# Minibinder variants against an archaeal AsnC/Lrp-type protein

The target is a protein from Candidatus Altarchaeales annotated as containing the ligand-binding domain of AsnC/Lrp transcription regulators. The sequence used here may cover a single domain.

Target sequence: MFYFLNLFLNIRNMHYVEIYSEIEDTRKGDVLSRVVNFDNVHLDRLDIFTFYDATDKCMLITKIKCAHLKTLNNTIHDLLKTQNLAEKILEI

The site combines a target strand, Met14 to Glu22, with a helical surface that includes Leu69, Asn73, His77 and Leu80. The 68-residue binder pairs its own strand with the first and lays a helix against the second.

Starting binder: NRPIEISIKVTTGGKPRNPELGFSEAEYAEMEKIISAEEEAGLKELEKKLEDSGIKVQSIEFKMIPNQ

All structures and outcomes here come from computation, not from measurement. Each mutant is made from, and compared with, the best design so far, called the template. Edits always refer to binder residues.

## Ile6Leu

Predicted binding is reduced. Ile6, on the binder strand, only grazes the target around Ile19 to Ser21, Leu80 and Gln83. Leucine sits more firmly against target Leu80, so the contacts do not explain the loss. Ile6 stays.

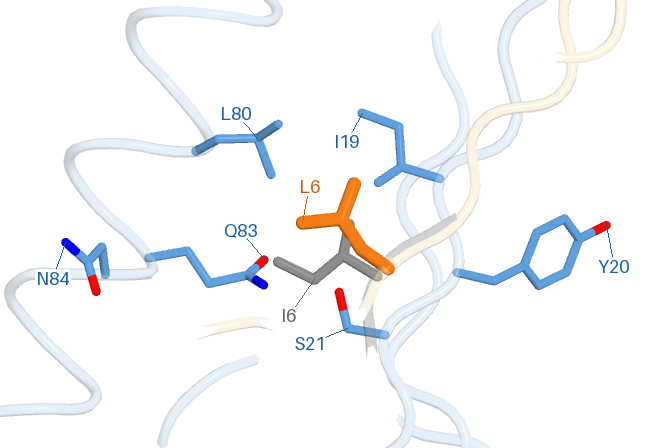
Ile6Leu, with the old side chain in gray, the new one in orange, and target residues including Ile19, Ser21 and Leu80 in blue. Dashes in these pictures mark polar contacts in a single prediction; some don't hold up in repeat predictions, and the text doesn't count them.

## Leu21Tyr

This edit is predicted to be tolerated. Leucine and tyrosine alike merely brush target Asn10 from a binder loop, so the aromatic ring appears to find little to engage. The template is kept.

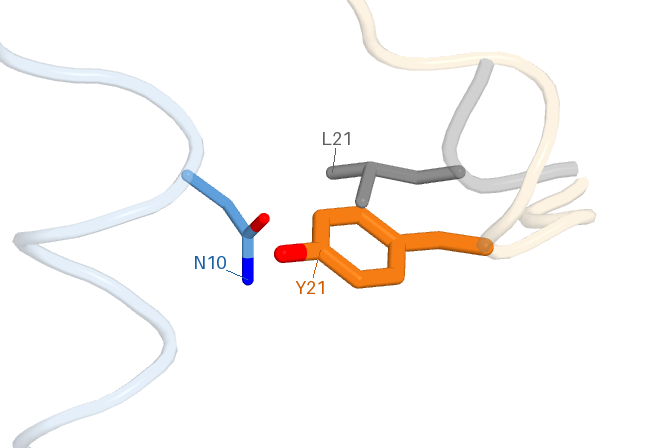
Leu21Tyr beside target Asn10.

## Gly13Glu

The mutant is superior by the score. Gly13, at the end of the binder strand, forms a backbone hydrogen bond with target Met14. Glutamate keeps that pairing and adds a side chain that rests against target Tyr16 and hydrogen-bonds to it. Covering the ring may help, as may replacing flexible glycine with a residue better suited to a strand. This mutant becomes the template.

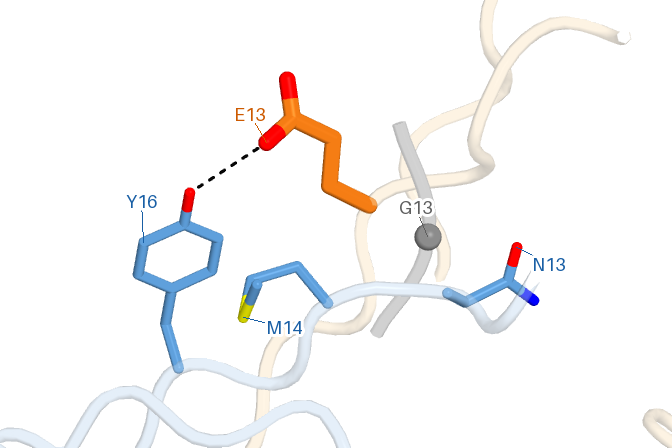
Gly13Glu with target Asn13, Met14 and Tyr16.

## Gly42Ser

Predicted binding is improved. In the binder helix, Gly42 reaches target Asn73 through a backbone hydrogen bond. Serine retains it, adds a side-chain bond to Asn73 and contacts target Leu69. A small polar group seems to suit this spot between an amide and a hydrophobic side chain, even though binder Glu38 loses its salt bridge to target Arg12. Ser42 is carried forward.

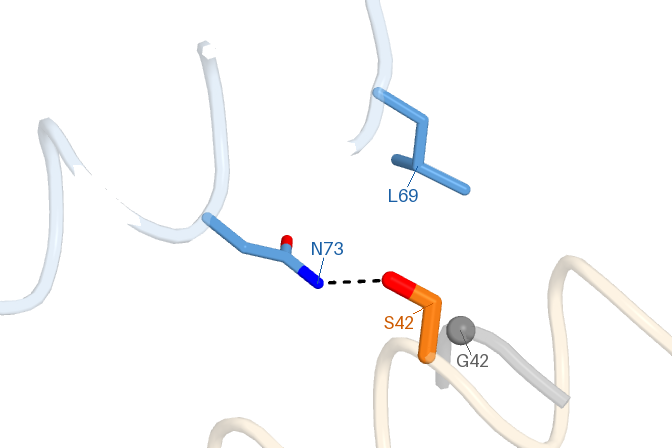
Gly42Ser with target Leu69 and Asn73.

## Glu38Phe

The edit is predicted to be severely damaging. Glu38, in the binder helix, lies against target Phe8, whereas phenylalanine meets target Leu69 and the whole binder shifts. Some new contacts form, but binder Ile4 leaves target Ser21 and Ile23, and binder Glu5 loses its backbone pairing with target Glu22. The bulky ring may be accommodated only at the expense of that end of the interface. Glu38 is retained.

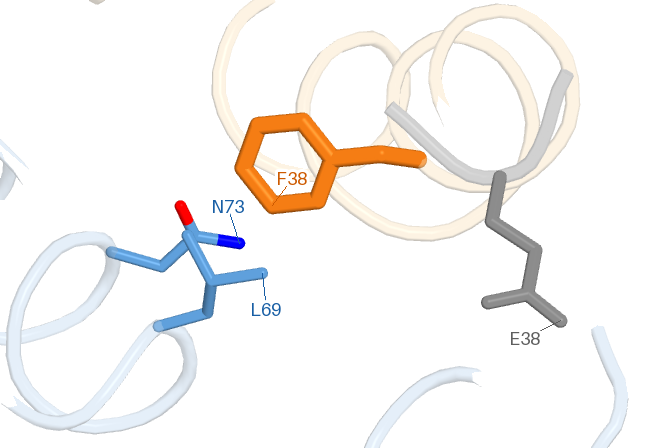
Glu38Phe near target Leu69 and Asn73, with the old binder laid onto the new pose.

## Ile6Thr

Predicted binding is unchanged. Threonine replaces the glancing contacts of isoleucine with a hydrogen bond to target Ser21. Both residues branch at the beta carbon, a shape that favors strands, which could be why threonine is tolerated where leucine is not. The template keeps Ile6.

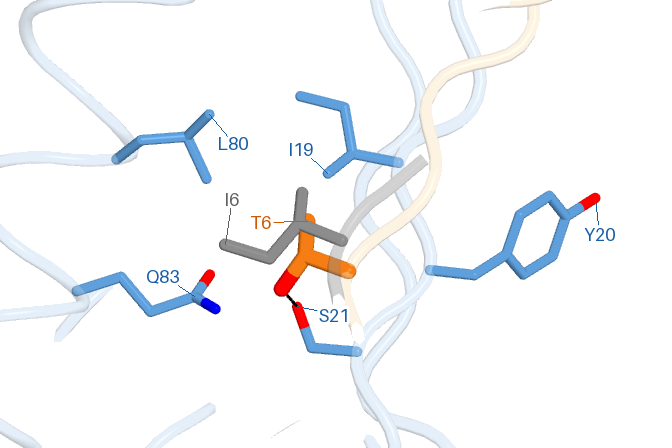
Ile6Thr with target Ile19, Tyr20, Ser21, Leu80 and Gln83.

## Glu5Thr

This change is predicted to be harmless. Glu5, just before the binder strand, pairs with the backbone of target Glu22, bringing like charges close together. Threonine preserves the pairing and removes the charge without benefit, suggesting that the repulsion costs little. The edit is not adopted.

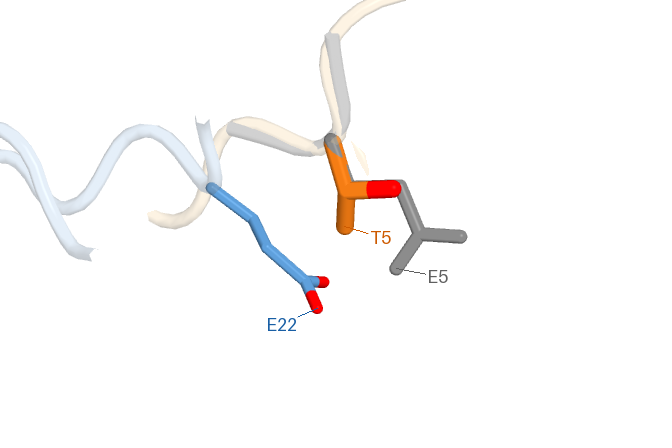
Glu5Thr opposite target Glu22.

## Thr11Ile

By the score, the mutant is level with the template. Either strand residue makes the same backbone hydrogen bond with target Tyr16, so the threonine hydroxyl appears dispensable. Binder Lys9 loses contact with target Tyr20 at no evident cost. Thr11 stays.

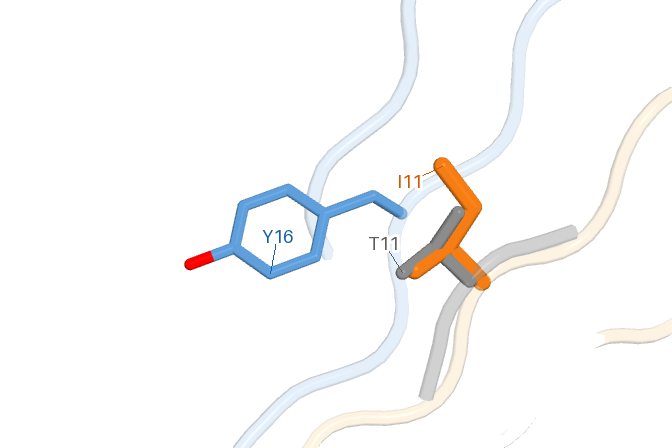
Thr11Ile beside target Tyr16.

## Ile35Leu

The swap is predicted to be tolerated. From the binder helix, Ile35 nestles against target Phe8, Ile11 and Arg12. Leucine keeps these partners and also reaches target Leu7, but the similar hydrophobic side chains seem to serve about equally. The template is kept.

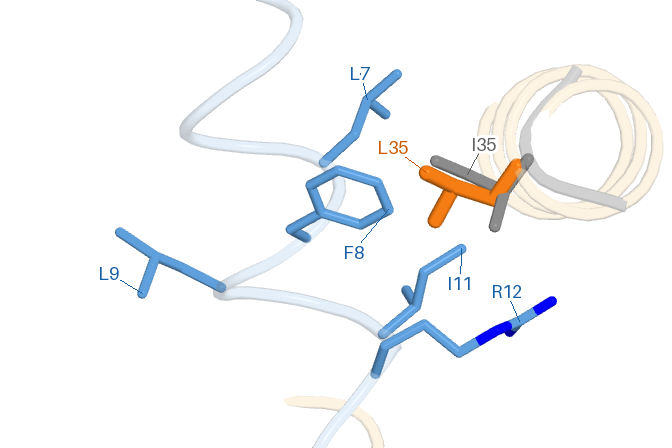
Ile35Leu among target Leu7, Phe8, Leu9, Ile11 and Arg12.

## Glu13Pro

Predicted binding is sharply reduced. In the current template, Glu13 pairs with the backbone of target Asn13 and Met14, and its side chain also bonds to Asn13. Proline leans on target Tyr16 but makes none of these bonds. It has no amide hydrogen to donate and its ring restricts the backbone, which probably breaks the pairing at this end of the strand. Glu13 remains.

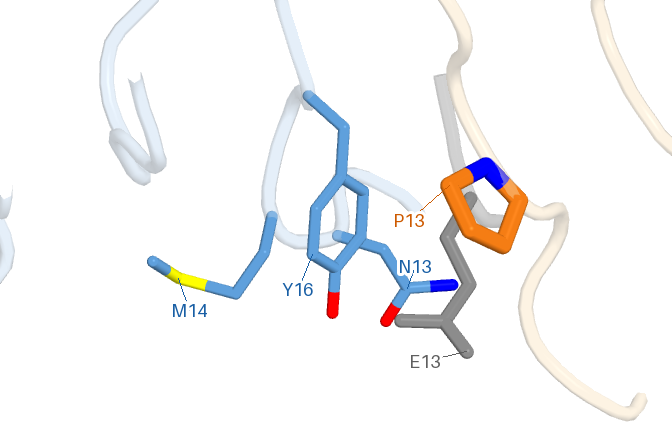
Glu13Pro with target Asn13, Met14 and Tyr16.

## Lys15Pro

This edit is predicted to be advantageous. Lys15, in the loop after the binder strand, lies along target Asn10 to Arg12 and shares a backbone hydrogen bond with Ile11. Proline gives these up and contacts target Leu9 instead. Binder Glu13 now settles against target Met14 and Tyr16, and binder Met31 reaches target Leu5, while binder Ile35 and Glu38 lose contact with target Phe8. Just outside the strand, the rigidity of proline may hold the loop in a useful shape. Pro15 joins the template.

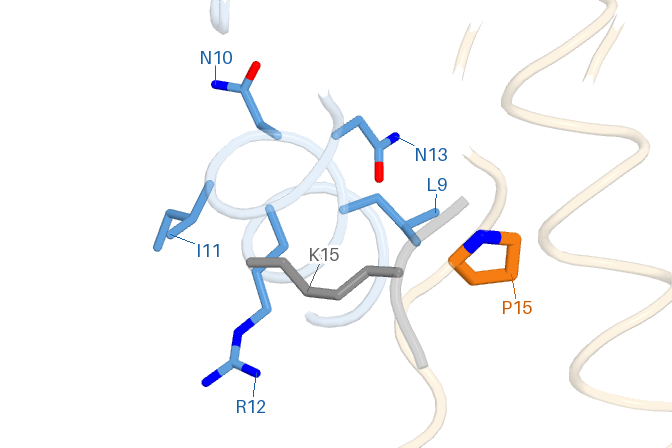
Lys15Pro alongside target Leu9 to Asn13.

## Glu5Pro

Predicted binding is unchanged. Proline loses both the backbone bond to target Glu22 and the charge repulsion, leaving only faint contact with target Tyr20 and Ser21. Since removing the charge with threonine is also neutral, neither feature seems to matter much. The template keeps Glu5.

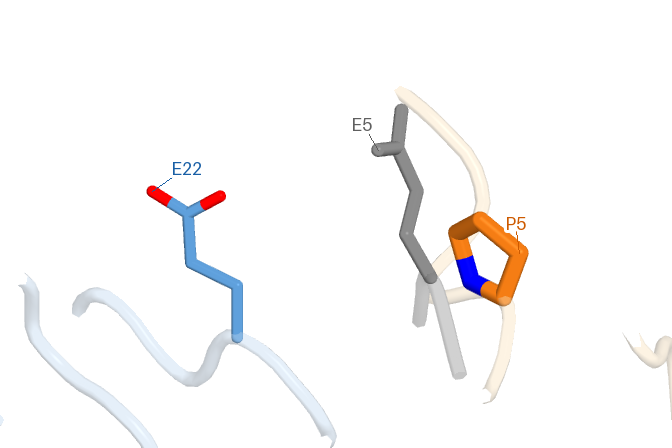
Glu5Pro near target Glu22.

## Glu5Pro + Glu39Val + Ser53Ala

Together these edits are predicted to be helpful. Pro5 again gives up the pairing with target Glu22. In the binder helix, Val39 keeps the contact that glutamate makes with target Leu69 but drops its hydrogen bond to target His15. Ala53 loses the serine's bond to target His77 and has no stable partner, while binder Lys49 gains a bond to target Asn73.

Valine may be a better neighbor for Leu69 than a charged group, and alanine generally stabilizes helices. Glu5Pro alone is neutral, which points toward the helix edits or the combination, but no single edit can be credited. All three are carried forward.

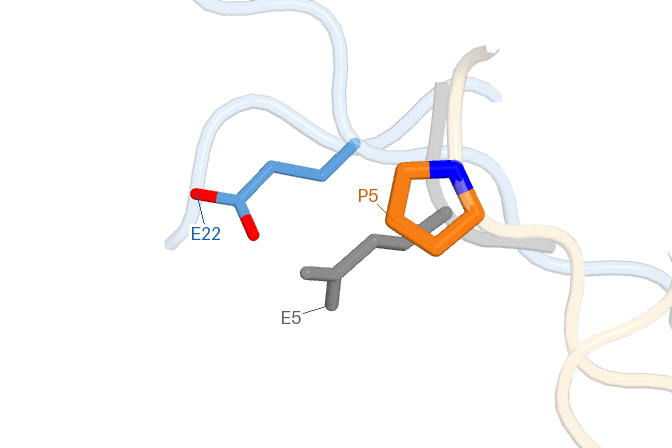
The Glu5Pro edit of the combined mutant, near target Glu22.

## Thr11Ile

On the updated template, the edit is again predicted to be harmless. The backbone bond to target Tyr16 persists with either side chain, consistent with a position that works mainly through its main chain. Thr11 is retained.

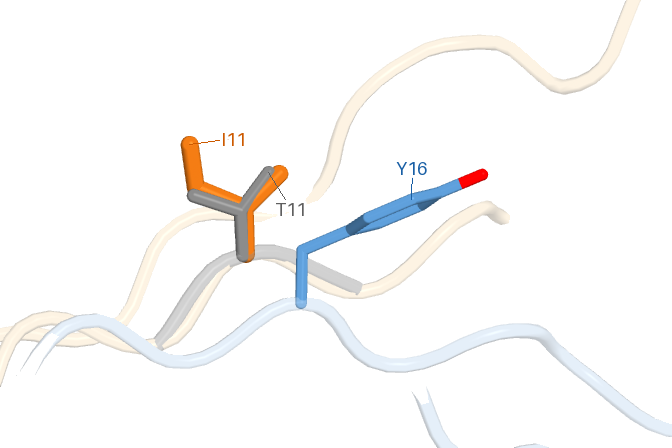
Thr11Ile next to target Tyr16.

## Glu13Val

Predicted binding is unchanged. Valine keeps the backbone pairing with target Met14 and the contact with target Tyr16, but loses the glutamate's other hydrogen bonds to Asn13, Met14 and Tyr16. The carboxylate therefore looks optional. What glutamate and valine share, unlike glycine or proline, is intact pairing together with a side chain able to reach Tyr16. Glu13 stays.

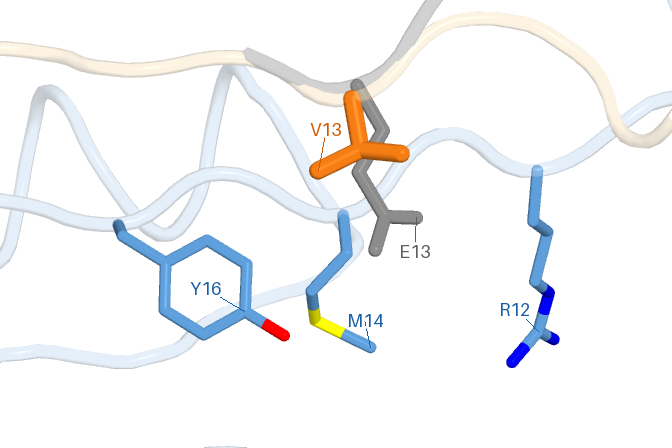
Glu13Val with target Arg12, Met14 and Tyr16.

## Val10Leu + Val39Met + Lys49Asn

The mutant is inferior by the score. On the binder strand, Val10 fits against target Val17, which leucine only skims. Met39 contacts target Leu69 as valine does. The shorter Asn49 loses the lysine's hydrogen bond to target Asn73 and most of its contact with His77. The looser fit at positions 10 and 49 is a plausible cause, although the effects cannot be separated. None of the edits is kept.

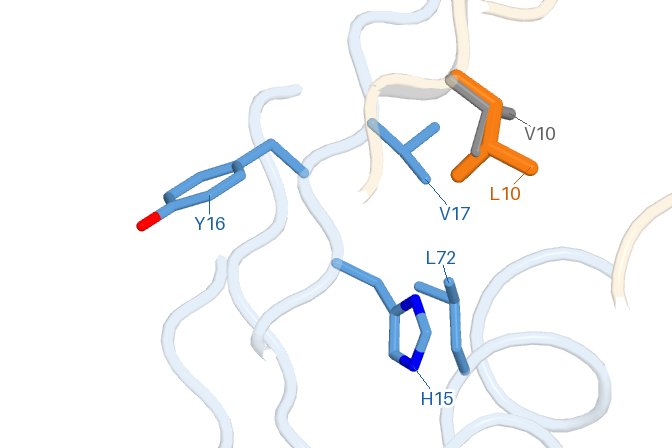
The Val10Leu edit with target His15, Tyr16, Val17 and Leu72.

## Ser7Ile

This substitution is predicted to be tolerated. Serine and isoleucine both pair with the backbone of target Tyr20, and the larger side chain gains no contact from its place on the strand. The template is kept.

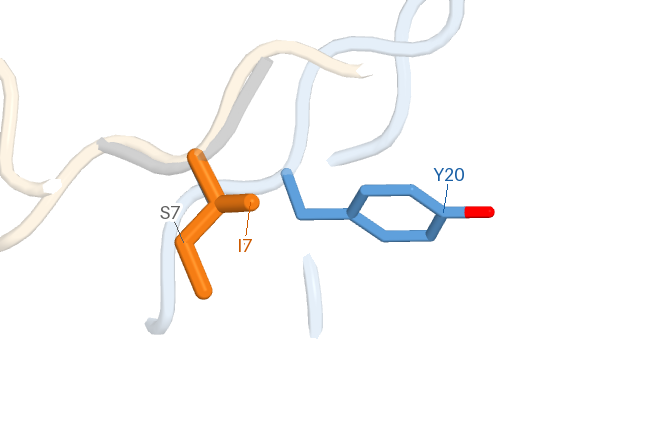
Ser7Ile opposite target Tyr20.

## The resulting design

The best design carries Glu5Pro + Gly13Glu + Lys15Pro + Glu39Val + Gly42Ser + Ser53Ala. Its predicted binding is greatly improved over the start, and its interface is modelled with confidence.

Final binder: NRPIPISIKVTTEGPPRNPELGFSEAEYAEMEKIISAEVEASLKELEKKLEDAGIKVQSIEFKMIPNQ

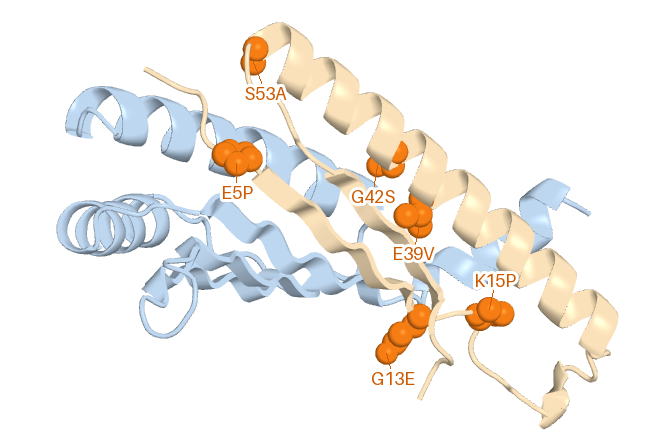
The final complex, with the target in pale blue, the binder in pale orange and side chains that differ from the start as orange spheres.

## What this target wants from a binder

The predictions favor a strand whose positions 7, 9, 11 and 13 pair with the backbone of target Tyr20, Glu18, Tyr16 and Met14. Between them, hydrophobic binder Ile8 and Val10 meet target Ile19 and Val17. Positions 7 and 11 accept a small polar residue or isoleucine, while position 13 does best with a side chain that can cover Tyr16, such as glutamate or valine. Proline is favored at loop position 15 and tolerated at 5.

Along the binder helix, the favored design places serine at 42 to bond with target Asn73, valine at 39 beside Leu69, and a long lysine at 49 reaching Asn73 and His77. Binder Ile4, Leu46, Leu50 and Ile55 supply further nonpolar contact, though they are not varied here.

The predictions argue against proline or glycine at 13, phenylalanine at 38, leucine at 6, and Val10Leu + Val39Met + Lys49Asn as a set. Extra hydrophobic contact alone does not reliably improve predicted binding.